Designing a minibinder against a Spirosoma PilT domain protein

The binder covers a mostly helical surface of a PilT protein domain protein from Spirosoma, where hydrophobic side chains lie among charged and polar ones.

Target sequence: MGKHYILDANAVIDYVGDRLPESAALAMDNLINDNLTTSIVVKIEVLGFDGDPNEMKRLNDFLALSTILYVDDAVANKTIDLRKTHKKLKLGDALIAATALVHGFTILTRNTKDFHLITGLDCVNPHGL

Starting binder, 63 residues: GLEELVARADRALRAVGPDATFGELFDAFVAFKNREIPDPGAPNYDRDYAALVEQELRVVRSR

The target's V16, L26, I32, L36, F62, A64 and L65 make the hydrophobic part of this surface. Around them are Y15, N33, N60, the acids D18, D29 and D61, and the bases K57 and R58.

Every structure and outcome here is computed, and nothing has been measured. Each design is made from, and compared with, the reference, meaning the best design so far. Edits are always in the binder. The first reference is the starting binder, which has no reliable pose.

Design 1. The edits are F to H at position 26 in helix 2, with E to K at 54, R to F at 58 and R to E at 61 in helix 3. The old residues have no assignable contacts. This set is predicted to be deleterious. The pose stays uncertain, so contacts offer no explanation.

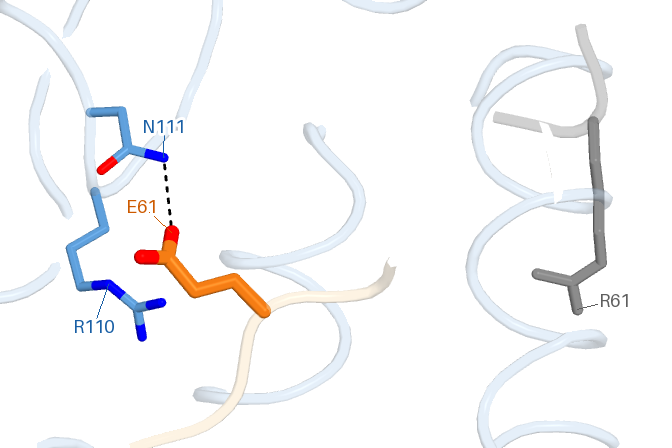
R to E at 61 near target R110 and N111, with the old binder laid onto the new pose; close-ups show old side chains gray, new ones orange and target residues blue. The close-ups each come from a single predicted structure, whose polar contacts are dashed; the text goes by what most predictions agree on, which may be fewer bonds.

Design 2. Helix 2 takes F to I at position 26 and F to Y at 29, where neither phenylalanine has a known partner. The modelled interaction gets weaker. Again there is no dependable placement to interpret.

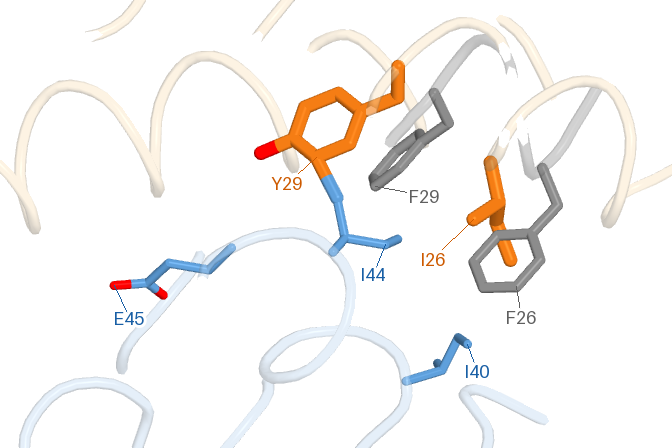
F to I at 26 and F to Y at 29 near target I40, I44 and E45, with the old binder laid onto the new pose.

Design 3. F to Q at position 29 accompanies R to F at 58, still without established contacts for either old residue. The result is a predicted loss. The binder remains unplaced, and the starting sequence stays the reference.

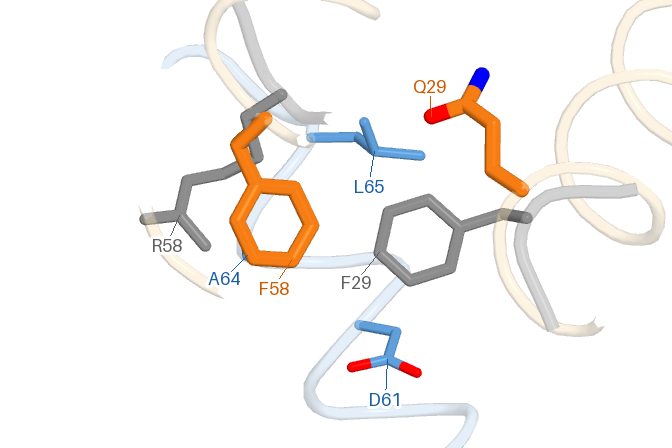
R to F at 58 and F to Q at 29 near target D61, A64 and L65, with the old binder laid onto the new pose.

Design 4. Helix 3 receives Y to R at position 49 and V to A at 60, whose original partners are also unknown. The pair is predicted to be beneficial and is carried forward. A pose can now be read, but neither new residue touches the target consistently, so the effect may be indirect.

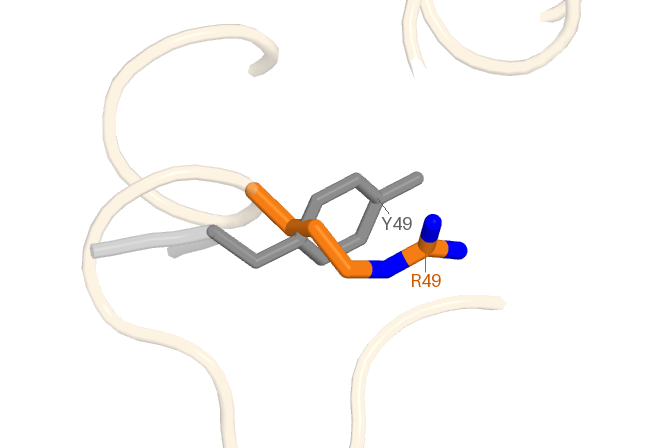
Y to R at 49, with the old binder laid onto the new pose and no target residue close enough to draw.

Design 5. The edits are G to R at position 23, F to M at 29, K to M at 33 and R to E at 58. In the reference, G23 hydrogen-bonds through its backbone to target D29, and F29 rests on target D61 and L65. Binder K33 forms a salt bridge with target D61, while binder R58 bonds to the backbone of target A64. The modelled interface improves, making this the reference. In a shifted pose, R23 keeps the bond to target D29, lies against target Y15 and bonds to it through both backbone and side chain. Binder M29 touches target L65, M33 touches target D61, and E58 has no steady partner. Anchoring at Y15 plausibly helps, although no edit is isolated.

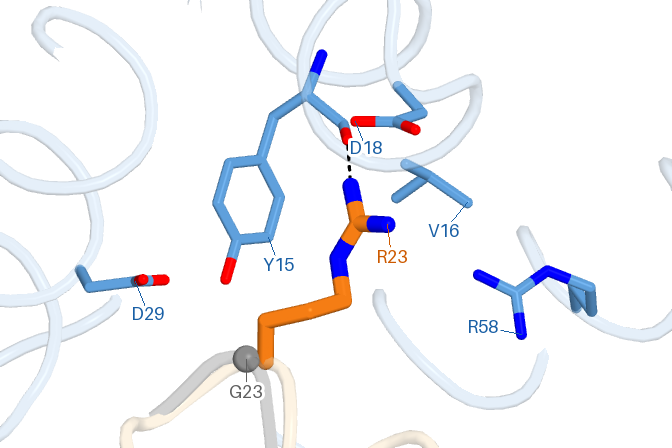
G to R at 23, with target Y15, V16, D18, D29 and R58.

Design 6. R to K at position 23 comes with V to S at 30. The arginine bonds to target Y15 and D29, and the valine grazes target R58 and D61. These edits are predicted to diminish binding. K23 keeps the bonds made by its backbone and gains a salt bridge with target D18, but loses the side-chain bond to the Y15 backbone. S30 only brushes target R58. Arginine's hydrogen-bonding geometry may matter more than charge alone.

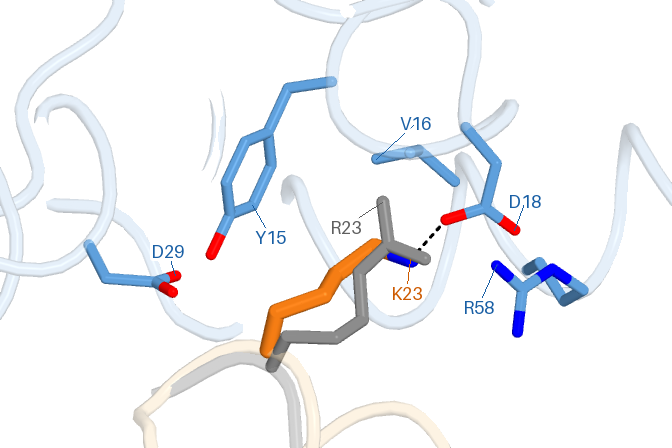
R to K at 23, with target Y15, V16, D18, D29 and R58.

Design 7. Helix 3 takes N to D at position 44, which has no steady target contact, and E to F at 56, which lies against target L65. A large predicted gain follows, and both edits stay. F56 also meets L65, D44 finds no partner, and binder R49 now bonds to the backbone of target N60. An aromatic ring probably suits the leucine better than a carboxylate, which is costly to shield from water, though D44 may contribute indirectly.

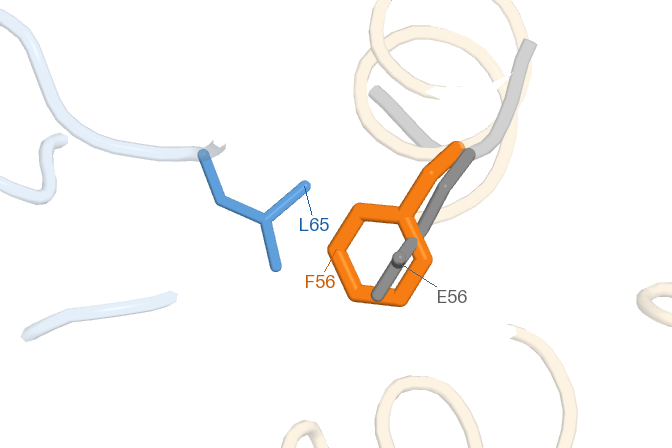
E to F at 56, with target L65.

Design 8. M to F at position 29 restores the starting residue, alongside D to P at 46. The methionine touches target L65, while the aspartate has no consistent partner. The modelled interaction gets stronger, and this becomes the reference. F29 keeps the L65 contact, and binder R49 settles against target D61. The rigid ring may fit the leucine better, or P46, which makes no steady contact, may stabilize the beginning of helix 3.

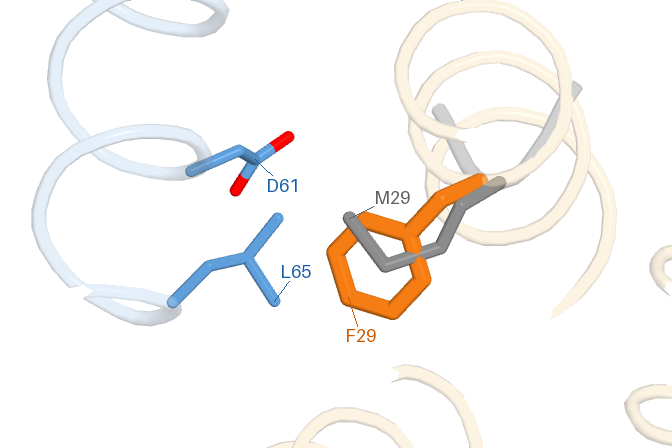
M to F at 29, with target D61 and L65.

Design 9. The edits are F to V at position 29 and V to Q at 53. Both old residues contact target L65, and V53 also covers target A64. The modelled interface deteriorates sharply. V29 no longer reaches the target consistently, while Q53 keeps the valine's partners. A shorter side chain and a polar amide probably make a poorer cover for this hydrophobic patch.

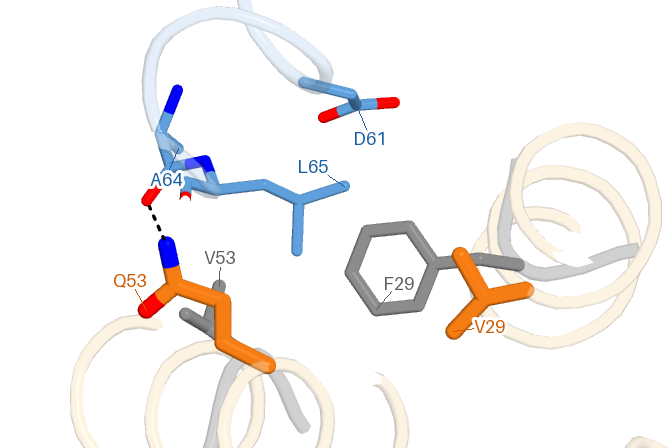
V to Q at 53 and F to V at 29, with target D61, A64 and L65.

Design 10. F to A at position 26 joins F to L at 29. Binder F26 spans target R58, D61, F62 and L65, and F29 leans on that same leucine. The combination is predicted to be deleterious. L29 still touches target L65, but A26 retains only target F62, and binder F22 slips off target D29 and I32. Removing the ring at 26 probably leaves the middle of the interface underfilled.

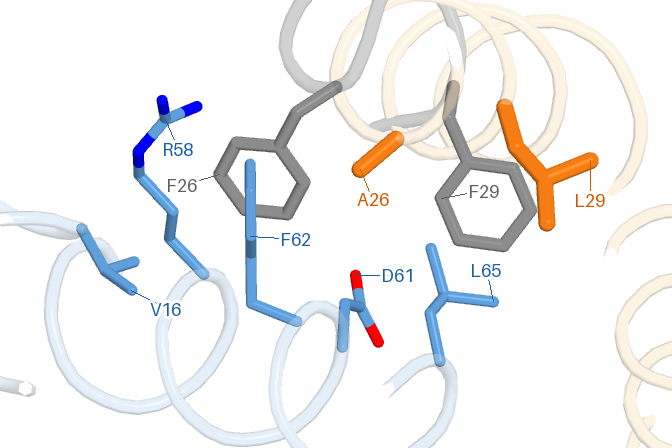
F to A at 26 and F to L at 29, with target V16, R58, D61, F62 and L65.

Design 11. This design has D to Q at position 27, Y to D at 45, F to V at 56 and R to K at 63. Beforehand, D27 forms a salt bridge with target R58, Y45 skims target K57, F56 contacts target L65 and R63 hydrogen-bonds to target N33. The predicted loss is large. Of the new residues, only V56 holds its contact. Lost polar links and a smaller side chain against L65 could each be responsible.

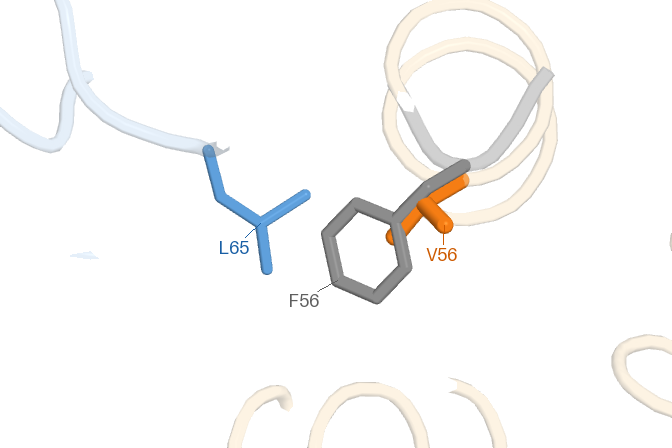
F to V at 56, with target L65.

Design 12. Helix 2 takes F to N at position 22 and N to D at 34. F22 nestles among target D29, I32, L36 and F62, and N34 hydrogen-bonds to target K57. The modelled interaction gets much weaker. D34 makes a salt bridge with K57, but N22 touches only target D29, and binder R23 no longer lies against target Y15. The new ion pair apparently cannot make up for the lost hydrophobic packing.

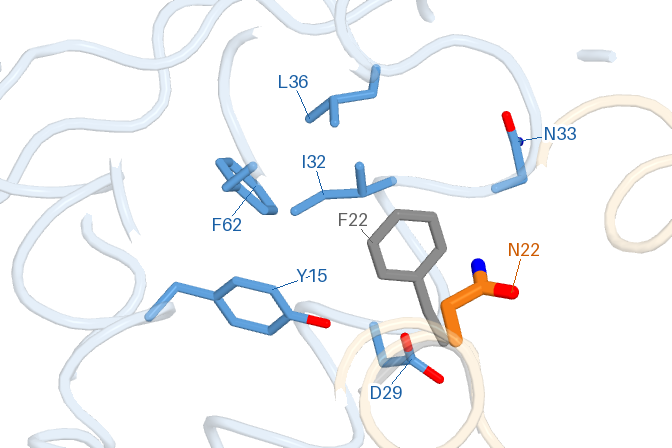
F to N at 22, with target Y15, D29, I32, N33, L36 and F62.

Design 13. F to L at position 26 is paired with N to H at 34, replacing the ring that spans target R58, D61, F62 and L65 and the amide bonded to target K57. The outcome is a predicted loss. Binder L26 reaches only target F62, and H34 merely grazes K57. Leucine, like alanine, seems unable to cover the same area, though the missing hydrogen bond may also count.

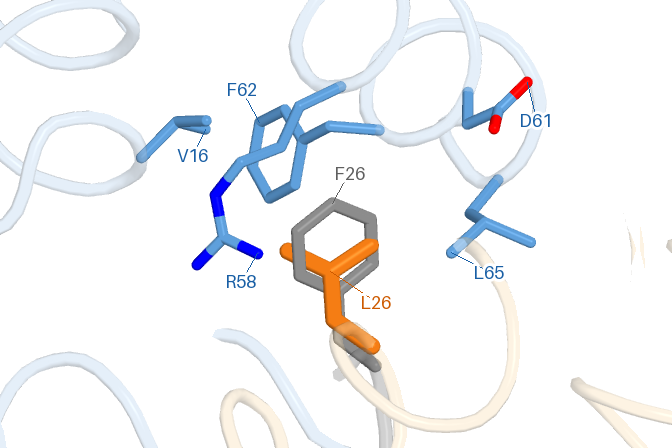
F to L at 26, with target V16, R58, D61, F62 and L65.

Design 14. The edits are R to V at position 23 and F to E at 26. The arginine contacts target Y15, D18 and D29, and the phenylalanine sits against target F62, L65 and their neighbors. This is predicted to diminish binding greatly. No reliable pose remains. One plausible cause is a carboxylate facing hydrophobic residues and acidic D61, compounded by losing the arginine.

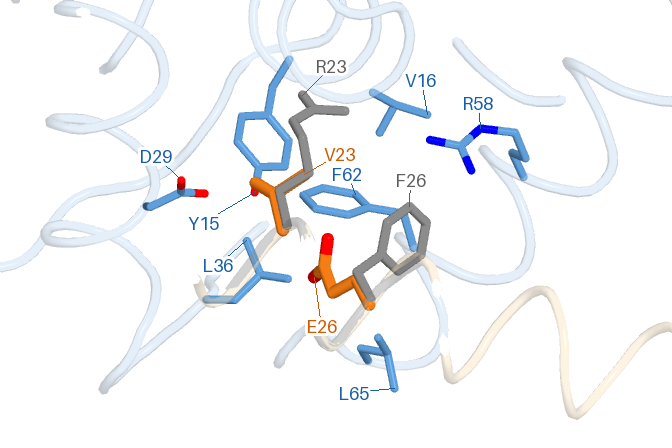
F to E at 26 and R to V at 23, laid onto the reference pose, with target Y15, V16, D29, L36, R58, F62 and L65.

Design 15. R to L at position 23, F to L at 29 and N to L at 34 come with F to M at 56. The arginine bonds to target Y15 and D29, the asparagine bonds to target K57, and both rings touch target L65. The modelled interface deteriorates badly. L23 still touches Y15 but makes no hydrogen bond to it, and L34 has no steady partner. M56 stays on L65, which L29 hardly reaches. Aliphatic side chains seem poor substitutes for these rings and polar groups, although their separate effects are unknown.

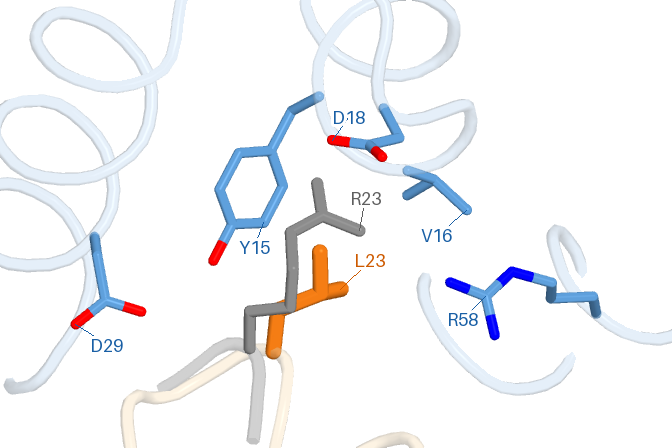
R to L at 23, with target Y15, V16, D18, D29 and R58.

Design 16. F to L at position 22 accompanies R to L at 23. The ring contacts target D29, I32, L36 and F62, and the arginine engages target Y15, D18 and D29. The pair is predicted to be strongly deleterious. Both leucines bond to target D29 through their backbones, but L22 loses target L36 and F62. L23 loses target D18 and the side-chain bond to Y15. Backbone bonds evidently do not suffice in the model.

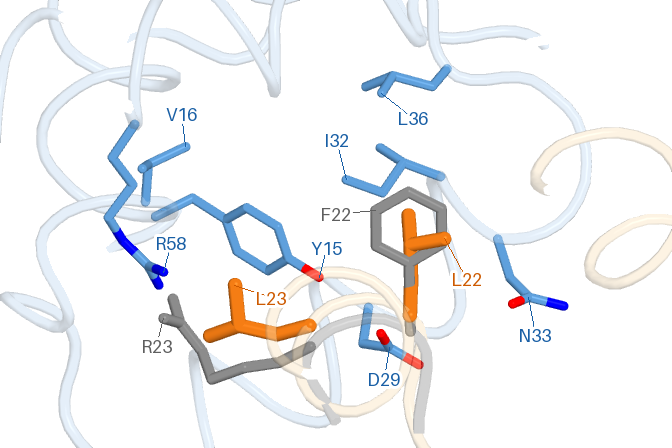
R to L at 23 and F to L at 22, with target Y15, V16, D29, I32, N33, L36 and R58.

The best overall is design 8, which has a confidently modelled interface and a large predicted gain over the start.

Final binder: GLEELVARADRALRAVGPDATFRELFDAFVAFMNREIPDPGAPDYPRDRAALVEQFLEVARSR

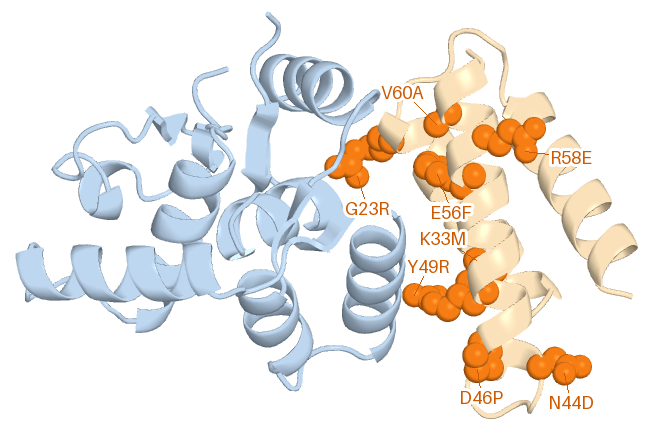
The final complex, with the target pale blue, the binder pale orange and side chains that differ from the start as orange spheres.

Because edits always come in groups, preferences at single positions are inferences. For this target, the predictions favor an aromatic core. Binder F22 fills the patch at target I32, L36 and F62, and binder F26 spans target R58, D61, F62 and L65. Binder F29, F56 and the smaller V53 complete a hydrophobic cover over target L65.

Around that core, the predictions favor arginine at binder position 23, bonded to target Y15 and D29. The best model also pairs binder D27 with target R58, binder N34 with target K57, binder R49 with target N60 and D61, and binder R63 with target N33. They argue against shrinking the core's rings, putting polar or charged groups on the hydrophobic patch, and giving up packing or the arginine's hydrogen bond in exchange for a new salt bridge.